SycN is a chaperone of bacterial type III secretion, and the version targeted here comes from Betaproteobacteria. The site is an exposed β-strand edge, with a sheet face on one side and a helical patch on the other.

Target sequence: MTPMIASTLEEFGRSIGMDALATDATGTLSLRLGRERRLSFHASNTGVLLMLSAPLAAGNQLETKCRALTLCRLSQGWHLPVRAGLTSDGHLVFTTQLEAREFRLHVLEQACELLGHLHDQIHFQG

The starting design is an 85-residue minibinder: MSDDDNVIFLQVFKNEDGTLRIEISDFNPGGGEEEKAVFDMPEDEGEKLLEYILETEPSTPEEMLEALEAYSPAFAEIFRRAISR

In silico complex, binder last:
């Protein structure tokens, strides 16, 4: 893990009231956010894969998955490229890759806001 | 997420010629490389494949391979080669 990534995680921890945020030996850090959301960081030599997961509601799952893919199309114009995924536990994931040189608190906060917004849109009348 | 839990990502692009590109990725959070299968096809054929994948809900590489084998052996072979090491 680069010093910039470690420094940014410390800053992020302070901003959310958590001390000593750091990845484990594999470069992974996982945080529970609110009731059922989980924020994960997967650091590598090239940057950080940021993932936000939430349970997929039981009803209308096909429609929800289709909407998730539509939200991630480049034509939506988000400031970061985003992808949708499904964990083996059936949780819906939105993810974006942040380059190491861009992994700063401001960028991280904007990325978290974007991924949260995508989950919010999935749950509105959806 | 544990280091044994795979995540299957789907991503869809519309190419300039009007075909769809569908990328199916297998990511292992334990620090392995992301494995990616890429499919390019006419838009209507791509939409049918996407609907099939979303209805069958394959969430592991093994489940994805089984689903693709039932749909199209050619697509299954592309996926198998992409995730083999």
């Amino acid at each position: 893990m680069t010093p910039m990534i470690a420094s940014t995680l410390e800053e992020f921890g302070r901003s959310i009231g958590m001390d000593a945020l750091a990845t484990d030996a594999t470069g992974t850090l996982s945080l529970r956010l609110g009731r059922e959301r989980r924020l994960s960081f997967h650091a590598s030599n090239t940057g950080v894969l940021l993932m936000l997961s939430a349970p997929l509601a039981a009803g209308n799952q096909l429609e929800t998955k289709c909407r998730a893919l539509t939200l991630c199309r480049l034509s939506q114009g988000w400031h970061l490229p985003v992808r949708a995924g499904l964990t083996s536990d059936g949780h819906l994931v939105f993810t974006t890759q942040l380059e190491a040189r861009e992994f700063r608190l401001h960028v991280l906060e904007q990325a978290c806001e974007l991924l949260g917004h995508l989950h919010d849109q999935i749950h509105f009348q959806g | 997420m544990s280091d044994d839990d795979n995540v299957i990502f789907l991503q869809v692009f519309k190419n300039e010629d009007g075909t769809l590109r569908i990328e199916i990725s297998d990511f292992n959070p334990g620090g392995g490389e992301e494995e990616k299968a890429v499919f390019d096809m006419p838009e209507d054929e791509g939409e049918k494949l996407l609907e099939y994948i979303l209805e069958t809900e394959p969430s592991t590489p093994e489940e994805m391979l089984e689903a693709l084998e039932a749909y199209s052996p050619a697509f299954a072979e592309i996926f198998r080669r992409a995730i083999s090491r």

The binder's first strand pairs with the backbone of target Ala84 and Leu86. Its side chains cover the sheet around target Met51, while its first helix lies against target Leu62 and Leu69. Every structure and binding outcome here is computed, not measured. Each variant is built on the best design so far, called the working design, and compared with it.

## Variant 1: Phe9Met and Glu34Asp

Binder Phe9 sits among target Met51, Arg83, Gly85 and Thr95, and binder Glu34 forms a salt bridge with that arginine. With both replaced, computed binding goes down. No reliable pose emerges, perhaps because flexible methionine replaces a ring poorly, or because aspartate has less reach.

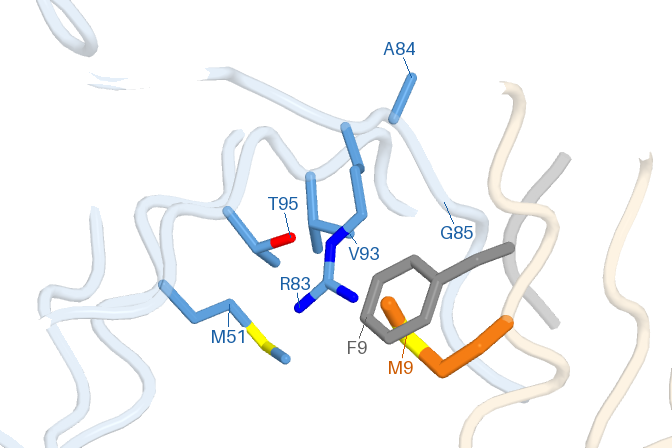
Phe9Met near target Met51, Arg83 and Thr95, with the old side chain gray, the new one orange and target residues blue. The close-ups each come from a single predicted structure, whose polar contacts are dashed; the text goes by what most predictions agree on, which may be fewer bonds.

## Variant 2: Leu54Phe and Glu57Gln

Leu54, on the binder's first helix, touches target Leu62, Lys65, Cys66 and Leu69, and binder Glu57 pairs with the lysine's charge. Computed binding goes down, and the binder's placement becomes uncertain. Crowding by the ring or loss of the salt bridge could be responsible.

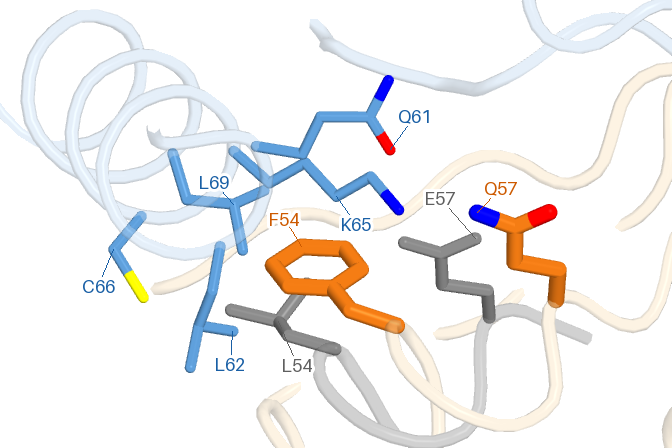
Leu54Phe and Glu57Gln beside target Leu62, Lys65, Cys66 and Leu69.

## Variant 3: Val12Thr and Phe27Leu

Binder Val12 only grazes target Arg73, whereas Phe27, on the binder's second strand, covers target His42, Leu49 and Met51. These mutations send computed binding down, leaving no dependable pose. Leucine may be too small to span that patch.

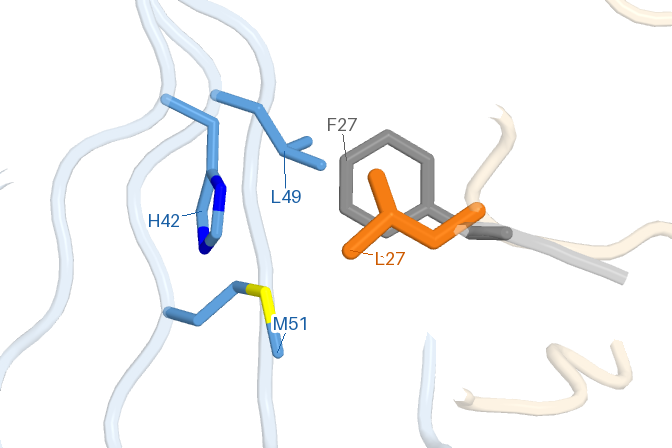
Phe27Leu beside target His42, Leu49 and Met51.

## Variant 4: Phe9Asn and Val12Met

The binder's ring against target Met51 becomes a small amide, and its valine near target Arg73 becomes a longer chain. Computed binding goes down without a clear pose. Polar asparagine is plausibly a poor partner for the target's methionine.

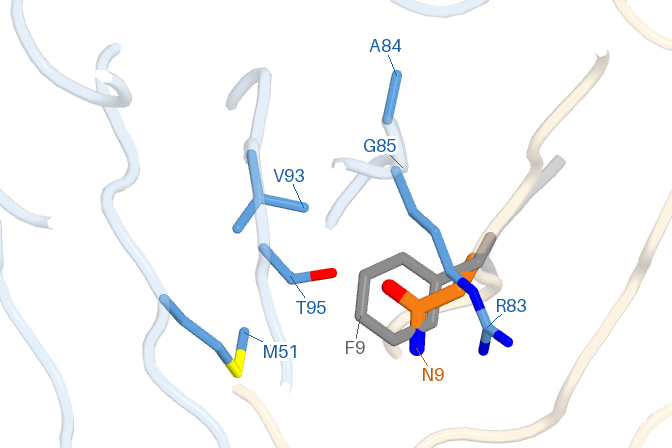
Phe9Asn among target Met51, Arg83, Gly85 and Thr95.

## Variant 5: Leu54Phe and Glu57Arg

Binder Leu54 becomes a ring against the target helix, and the glutamate paired with target Lys65 turns positive. Again computed binding goes down, so the starting sequence remains the working design. The pose is unresolved, but added bulk and charge repulsion are both candidate causes.

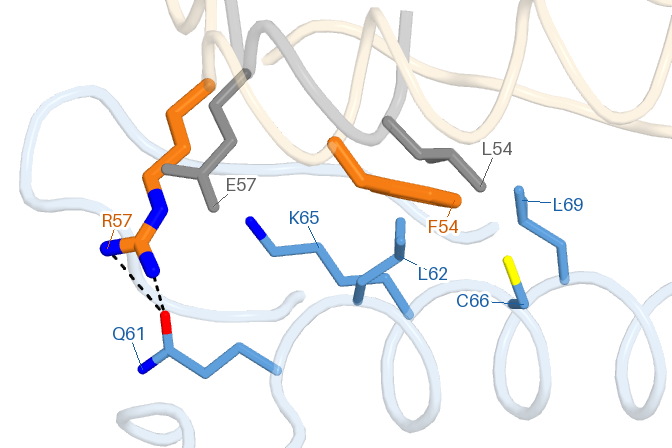
Leu54Phe and Glu57Arg beside target Leu62, Lys65 and Leu69.

## Variant 6: Pro29Glu and Glu66Ala

Pro29, in a binder loop, rests against target His42, while Glu66, on the binder's second helix, makes no lasting contact. Computed binding goes up sharply, and both mutations enter the working design.

Glu29 keeps the His42 contact and also reaches target Met51, while binder Val7 picks up target Thr87. A longer side chain and a freer backbone may help the loop settle onto the sheet, though Glu66Ala could also contribute.

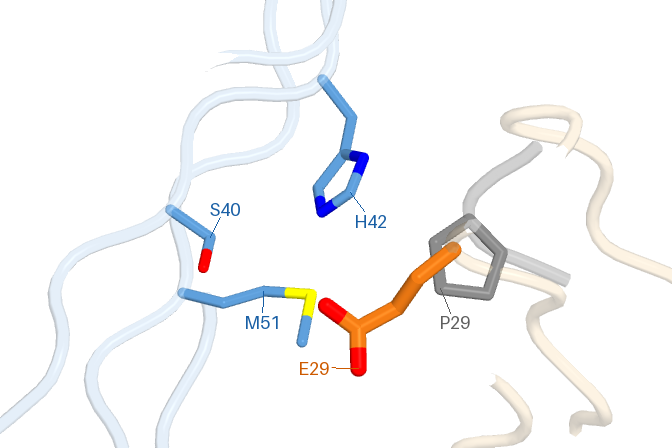
Pro29Glu near target Ser40, His42 and Met51.

## Variant 7: Leu10Tyr and Pro58Val

Binder Leu10 touches target Leu69 and pairs its backbone with target Ala84. Pro58, in a binder loop, has no stable partner. With this pair computed binding goes up, and both are kept.

Tyr10 preserves the leucine's contacts, and Val58 brushes target Leu86. Binder Phe9 trades target Gly85 and Val93 for Leu49, and binder Glu57 stops leaning on target Lys65. The larger tyrosine may seat the strand differently, but its effect cannot be separated from the valine's.

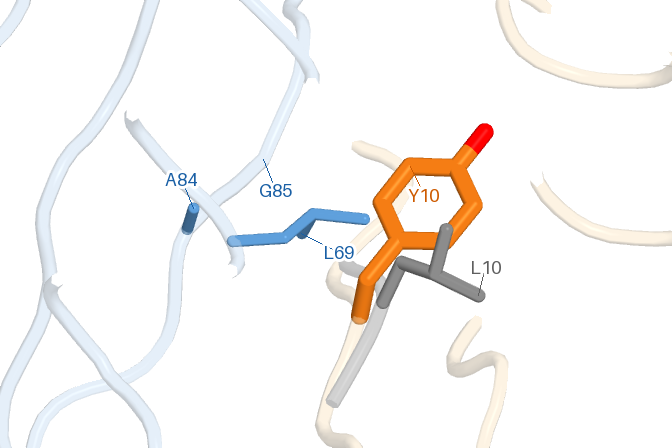
Leu10Tyr beside target Leu69, Ala84 and Gly85.

## Variant 8: Asp3Asn and Thr56Gly

Neither Asp3, near the binder's N-terminus, nor Thr56, ending its first helix, touches the target consistently. Computed binding goes up, and the working design takes both mutations. The new residues make no lasting contact either. Binder Phe13 regains its starting contact with target Leu74, but the contacts offer no clear explanation.

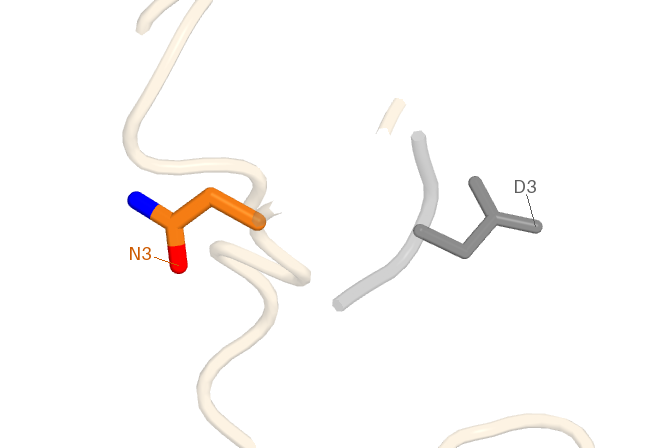
Asp3Asn, with the earlier binder overlaid on the new pose and no target residue near enough to draw.

## Variant 9: Val7Ile and Tyr10Leu

Binder Val7 lies against target Met51 and Thr87, and binder Tyr10 against target Leu69. Computed binding goes down steeply.

Both positions keep their partners, but binder Phe9 slips from target Leu49 back to Gly85. Binder Glu29 loses target Met51, along with a hydrogen bond it makes to target His42 in the working design. Either mutation could be nudging the binder across the sheet.

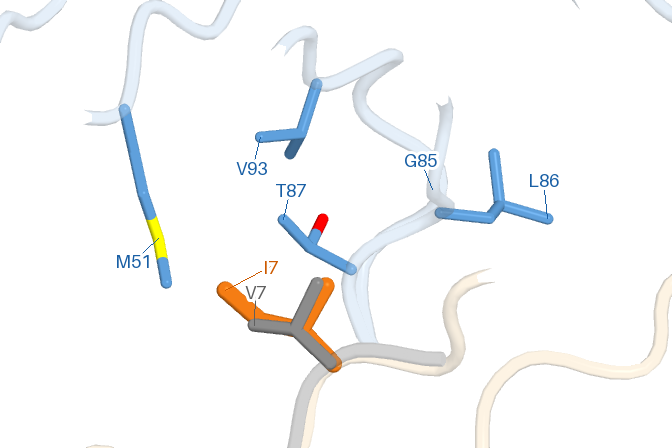
Val7Ile near target Met51, Thr87 and Val93.

## Variant 10: Glu43Val and Leu50Gln

On the binder's first helix, Glu43 has no regular target contact, while Leu50 meets target Leu69. Changing them brings computed binding far down. Gln50 still reaches Leu69, and binder Ser59 gains target Leu86. An amide probably suits this oily spot poorly, although valine could also weaken the helix.

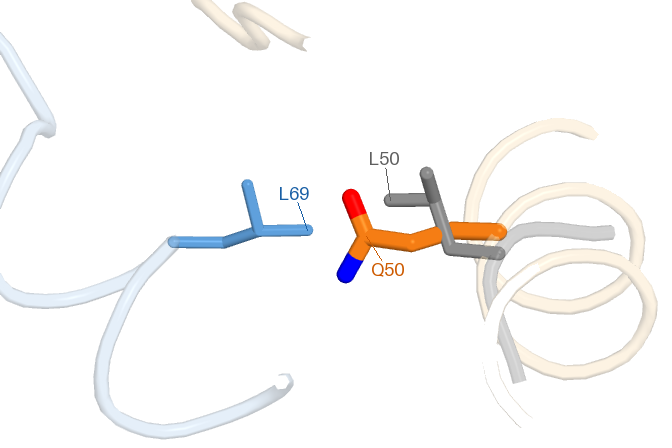
Leu50Gln beside target Leu69.

## Variant 11: Tyr10Leu and Gln11Glu

These neighbors on the binder's first strand touch target Leu69 and Arg83, respectively. Computed binding goes down. Glu11 lies along Arg83 without forming a salt bridge. Binder Gly56 gains a backbone hydrogen bond to target Lys65, but binder Phe9, Phe13 and Glu29 lose target Leu49, Leu74 and Met51, respectively, which may outweigh it.

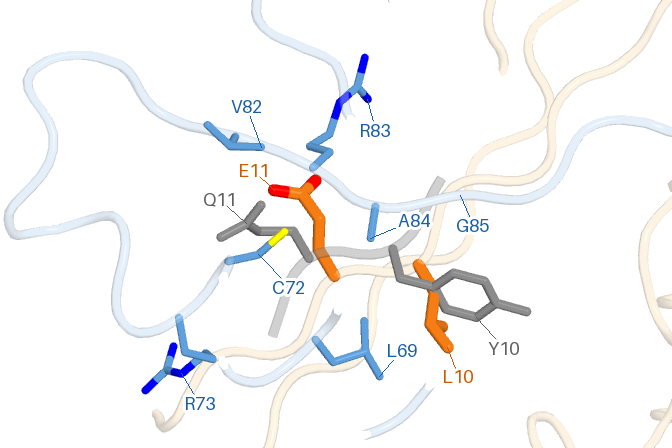
Tyr10Leu and Gln11Glu near target Leu69, Arg83 and Ala84.

## Variant 12: Phe9Pro and Glu34Asn

Binder Phe9 now nestles among target Leu49, Met51, Arg83 and Thr95, with binder Glu34 still bridging to the arginine. Computed binding goes down heavily, and no trustworthy pose remains. Proline removes the ring and tends to disrupt strands, while asparagine removes the charge, so either could be at fault.

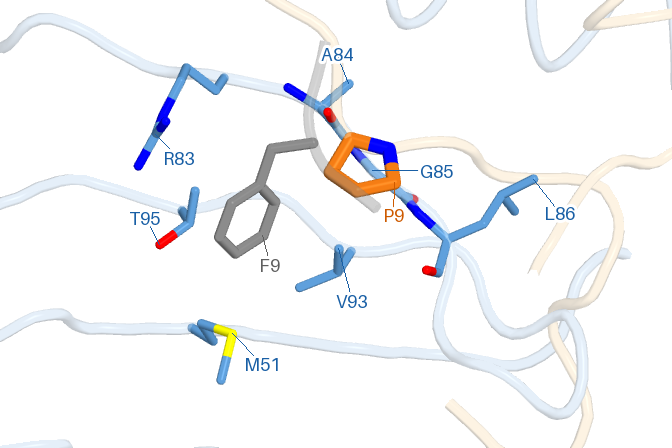
Phe9Pro overlaid on the earlier pose, near target Met51, Arg83 and Thr95.

## Variant 13: Phe9Tyr and Glu51Ser

The binder's ring facing target Leu49 and Met51 gains a hydroxyl, and binder Glu51, touching target Leu62, is shortened. Computed binding goes down a long way, with the binder's position left uncertain. The hydroxyl may lack room or a hydrogen-bond partner, and serine may fall short of Leu62.

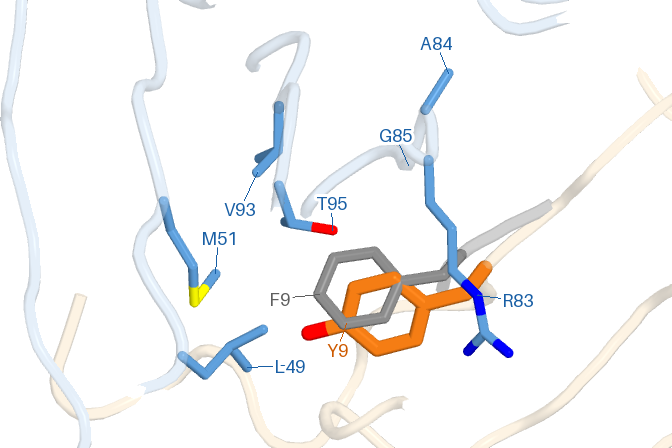
Phe9Tyr among target Leu49, Met51, Arg83 and Thr95.

## Variant 14: Tyr10Leu and Thr60Gln

Binder Tyr10 contacts target Leu69, and Thr60, in a binder loop, rests on target Ser88. Together the mutations drive computed binding far down.

Leu10 keeps its partners, but Gln60 lets go of Ser88, and binder Phe9 and Glu29 change contacts as in variant 9. Every return to Leu10 has cost Phe9 its contact with target Leu49, suggesting that tyrosine helps position the strand.

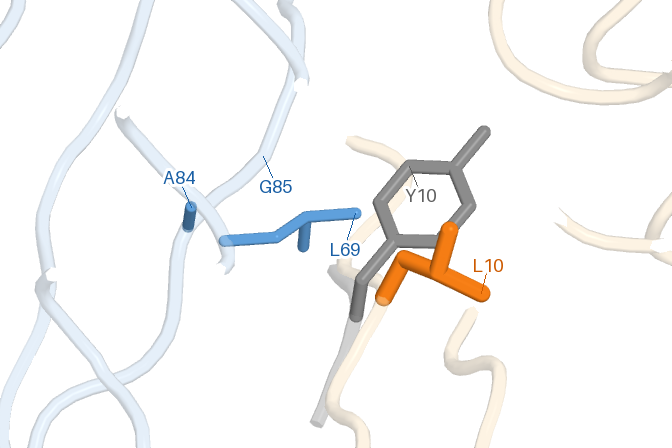
Tyr10Leu beside target Leu69, Ala84 and Gly85.

## Variant 15: Phe9Trp and Gln11His

Binder Phe9 and Gln11 both touch target Arg83, with the phenyl ring also covering the nearby sheet. Here computed binding goes down sharply, and no convincing pose appears. Tryptophan may be too large for the space, though histidine could share the blame.

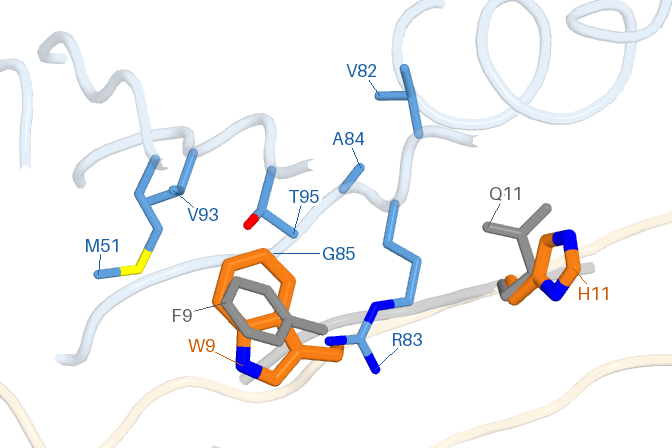
Phe9Trp and Gln11His near target Met51, Val82, Arg83 and Thr95.

## Variant 16: Phe9Tyr and Glu57Gln

Binder Phe9 occupies the patch around target Met51, while binder Glu57 now only skims target Lys65. Computed binding goes down by a wide margin. The binder adopts a different pose, with Tyr9 against target Arg73 and Gln57 in a backbone hydrogen bond with target Arg83. This fits the idea that the original patch disfavors a hydroxyl.

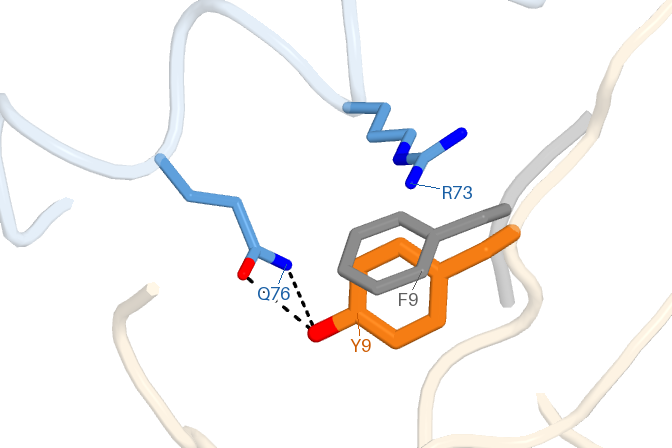
Phe9Tyr near target Arg73 and Gln76, with the earlier binder overlaid on the variant's pose.

## Variant 17: Val7Gln and Leu50Phe

Binder Val7 touches target Met51 and Thr87, and binder Leu50 touches target Leu69. Replacing them takes computed binding steeply down, with no settled pose. Added polarity over the sheet or added bulk at the helix could each spoil the fit.

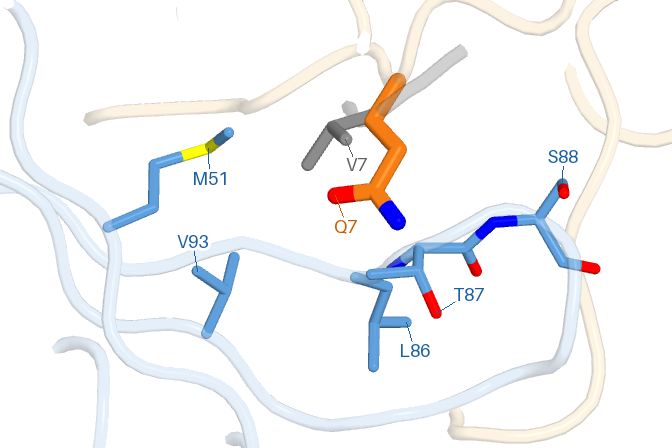
Val7Gln overlaid on the earlier pose, near target Met51, Thr87 and Ser88.

## Variant 18: Gln11Glu and Ser59Leu

Binder Gln11 lies along target Arg83, and binder Ser59 hydrogen-bonds to the backbone of target Ser88. Computed binding goes down.

Glu11 again forms no salt bridge, and Leu59, lacking a hydroxyl, leaves Ser88. Binder Tyr10 and Val58 gain contact with target Leu86, but binder Val7 loses target Thr87, and binder Leu54 loses target Cys66 and Leu69. Releasing the loop may let the neighboring helix shift.

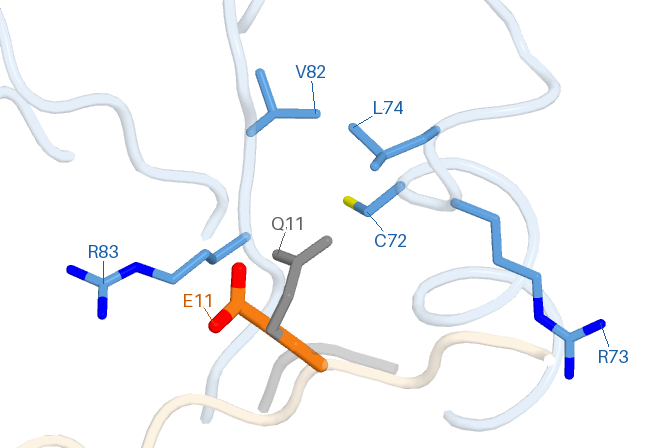
Gln11Glu near target Arg73, Val82 and Arg83.

## What SycN wants from a binder

The best design is variant 8, with computed binding far above the start. It carries Asp3Asn, Leu10Tyr, Pro29Glu, Thr56Gly, Pro58Val and Glu66Ala.

Final sequence: MSNDDNVIFYQVFKNEDGTLRIEISDFNEGGGEEEKAVFDMPEDEGEKLLEYILEGEVSTPEEMLAALEAYSPAFAEIFRRAISR

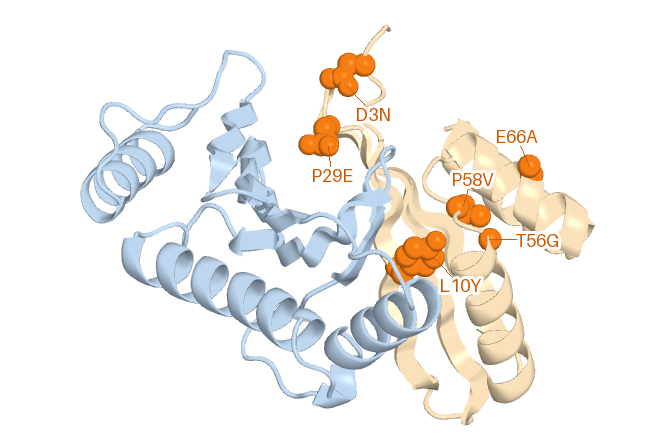
The final complex, with the target pale blue, the binder pale orange and side chains that differ from the start as orange spheres.

The predictions favor a binder strand whose residues 6, 8 and 10 pair with the backbone of target Ser88, Leu86 and Ala84. Because mutations came in pairs, individual side-chain preferences are inferences.

Over the sheet, the favored binder has compact Val7 and aromatic Phe9 and Phe27 around target Met51, with Glu29 hydrogen-bonding to target His42 and Glu34 bridging to target Arg83. On the helical side, it sets Tyr10, Leu50 and Leu54 against target Leu69, and Phe13 against target Leu74. Its small, polar Ser59 and Thr60 hold a loop against target Ser88.

Above all, the predictions argue against replacing binder Phe9, even with another aromatic residue. They also disfavor binders with leucine at 10, glutamate at 11, larger side chains at 7, 59 or 60, a polar residue at 50, or phenylalanine at 50 or 54.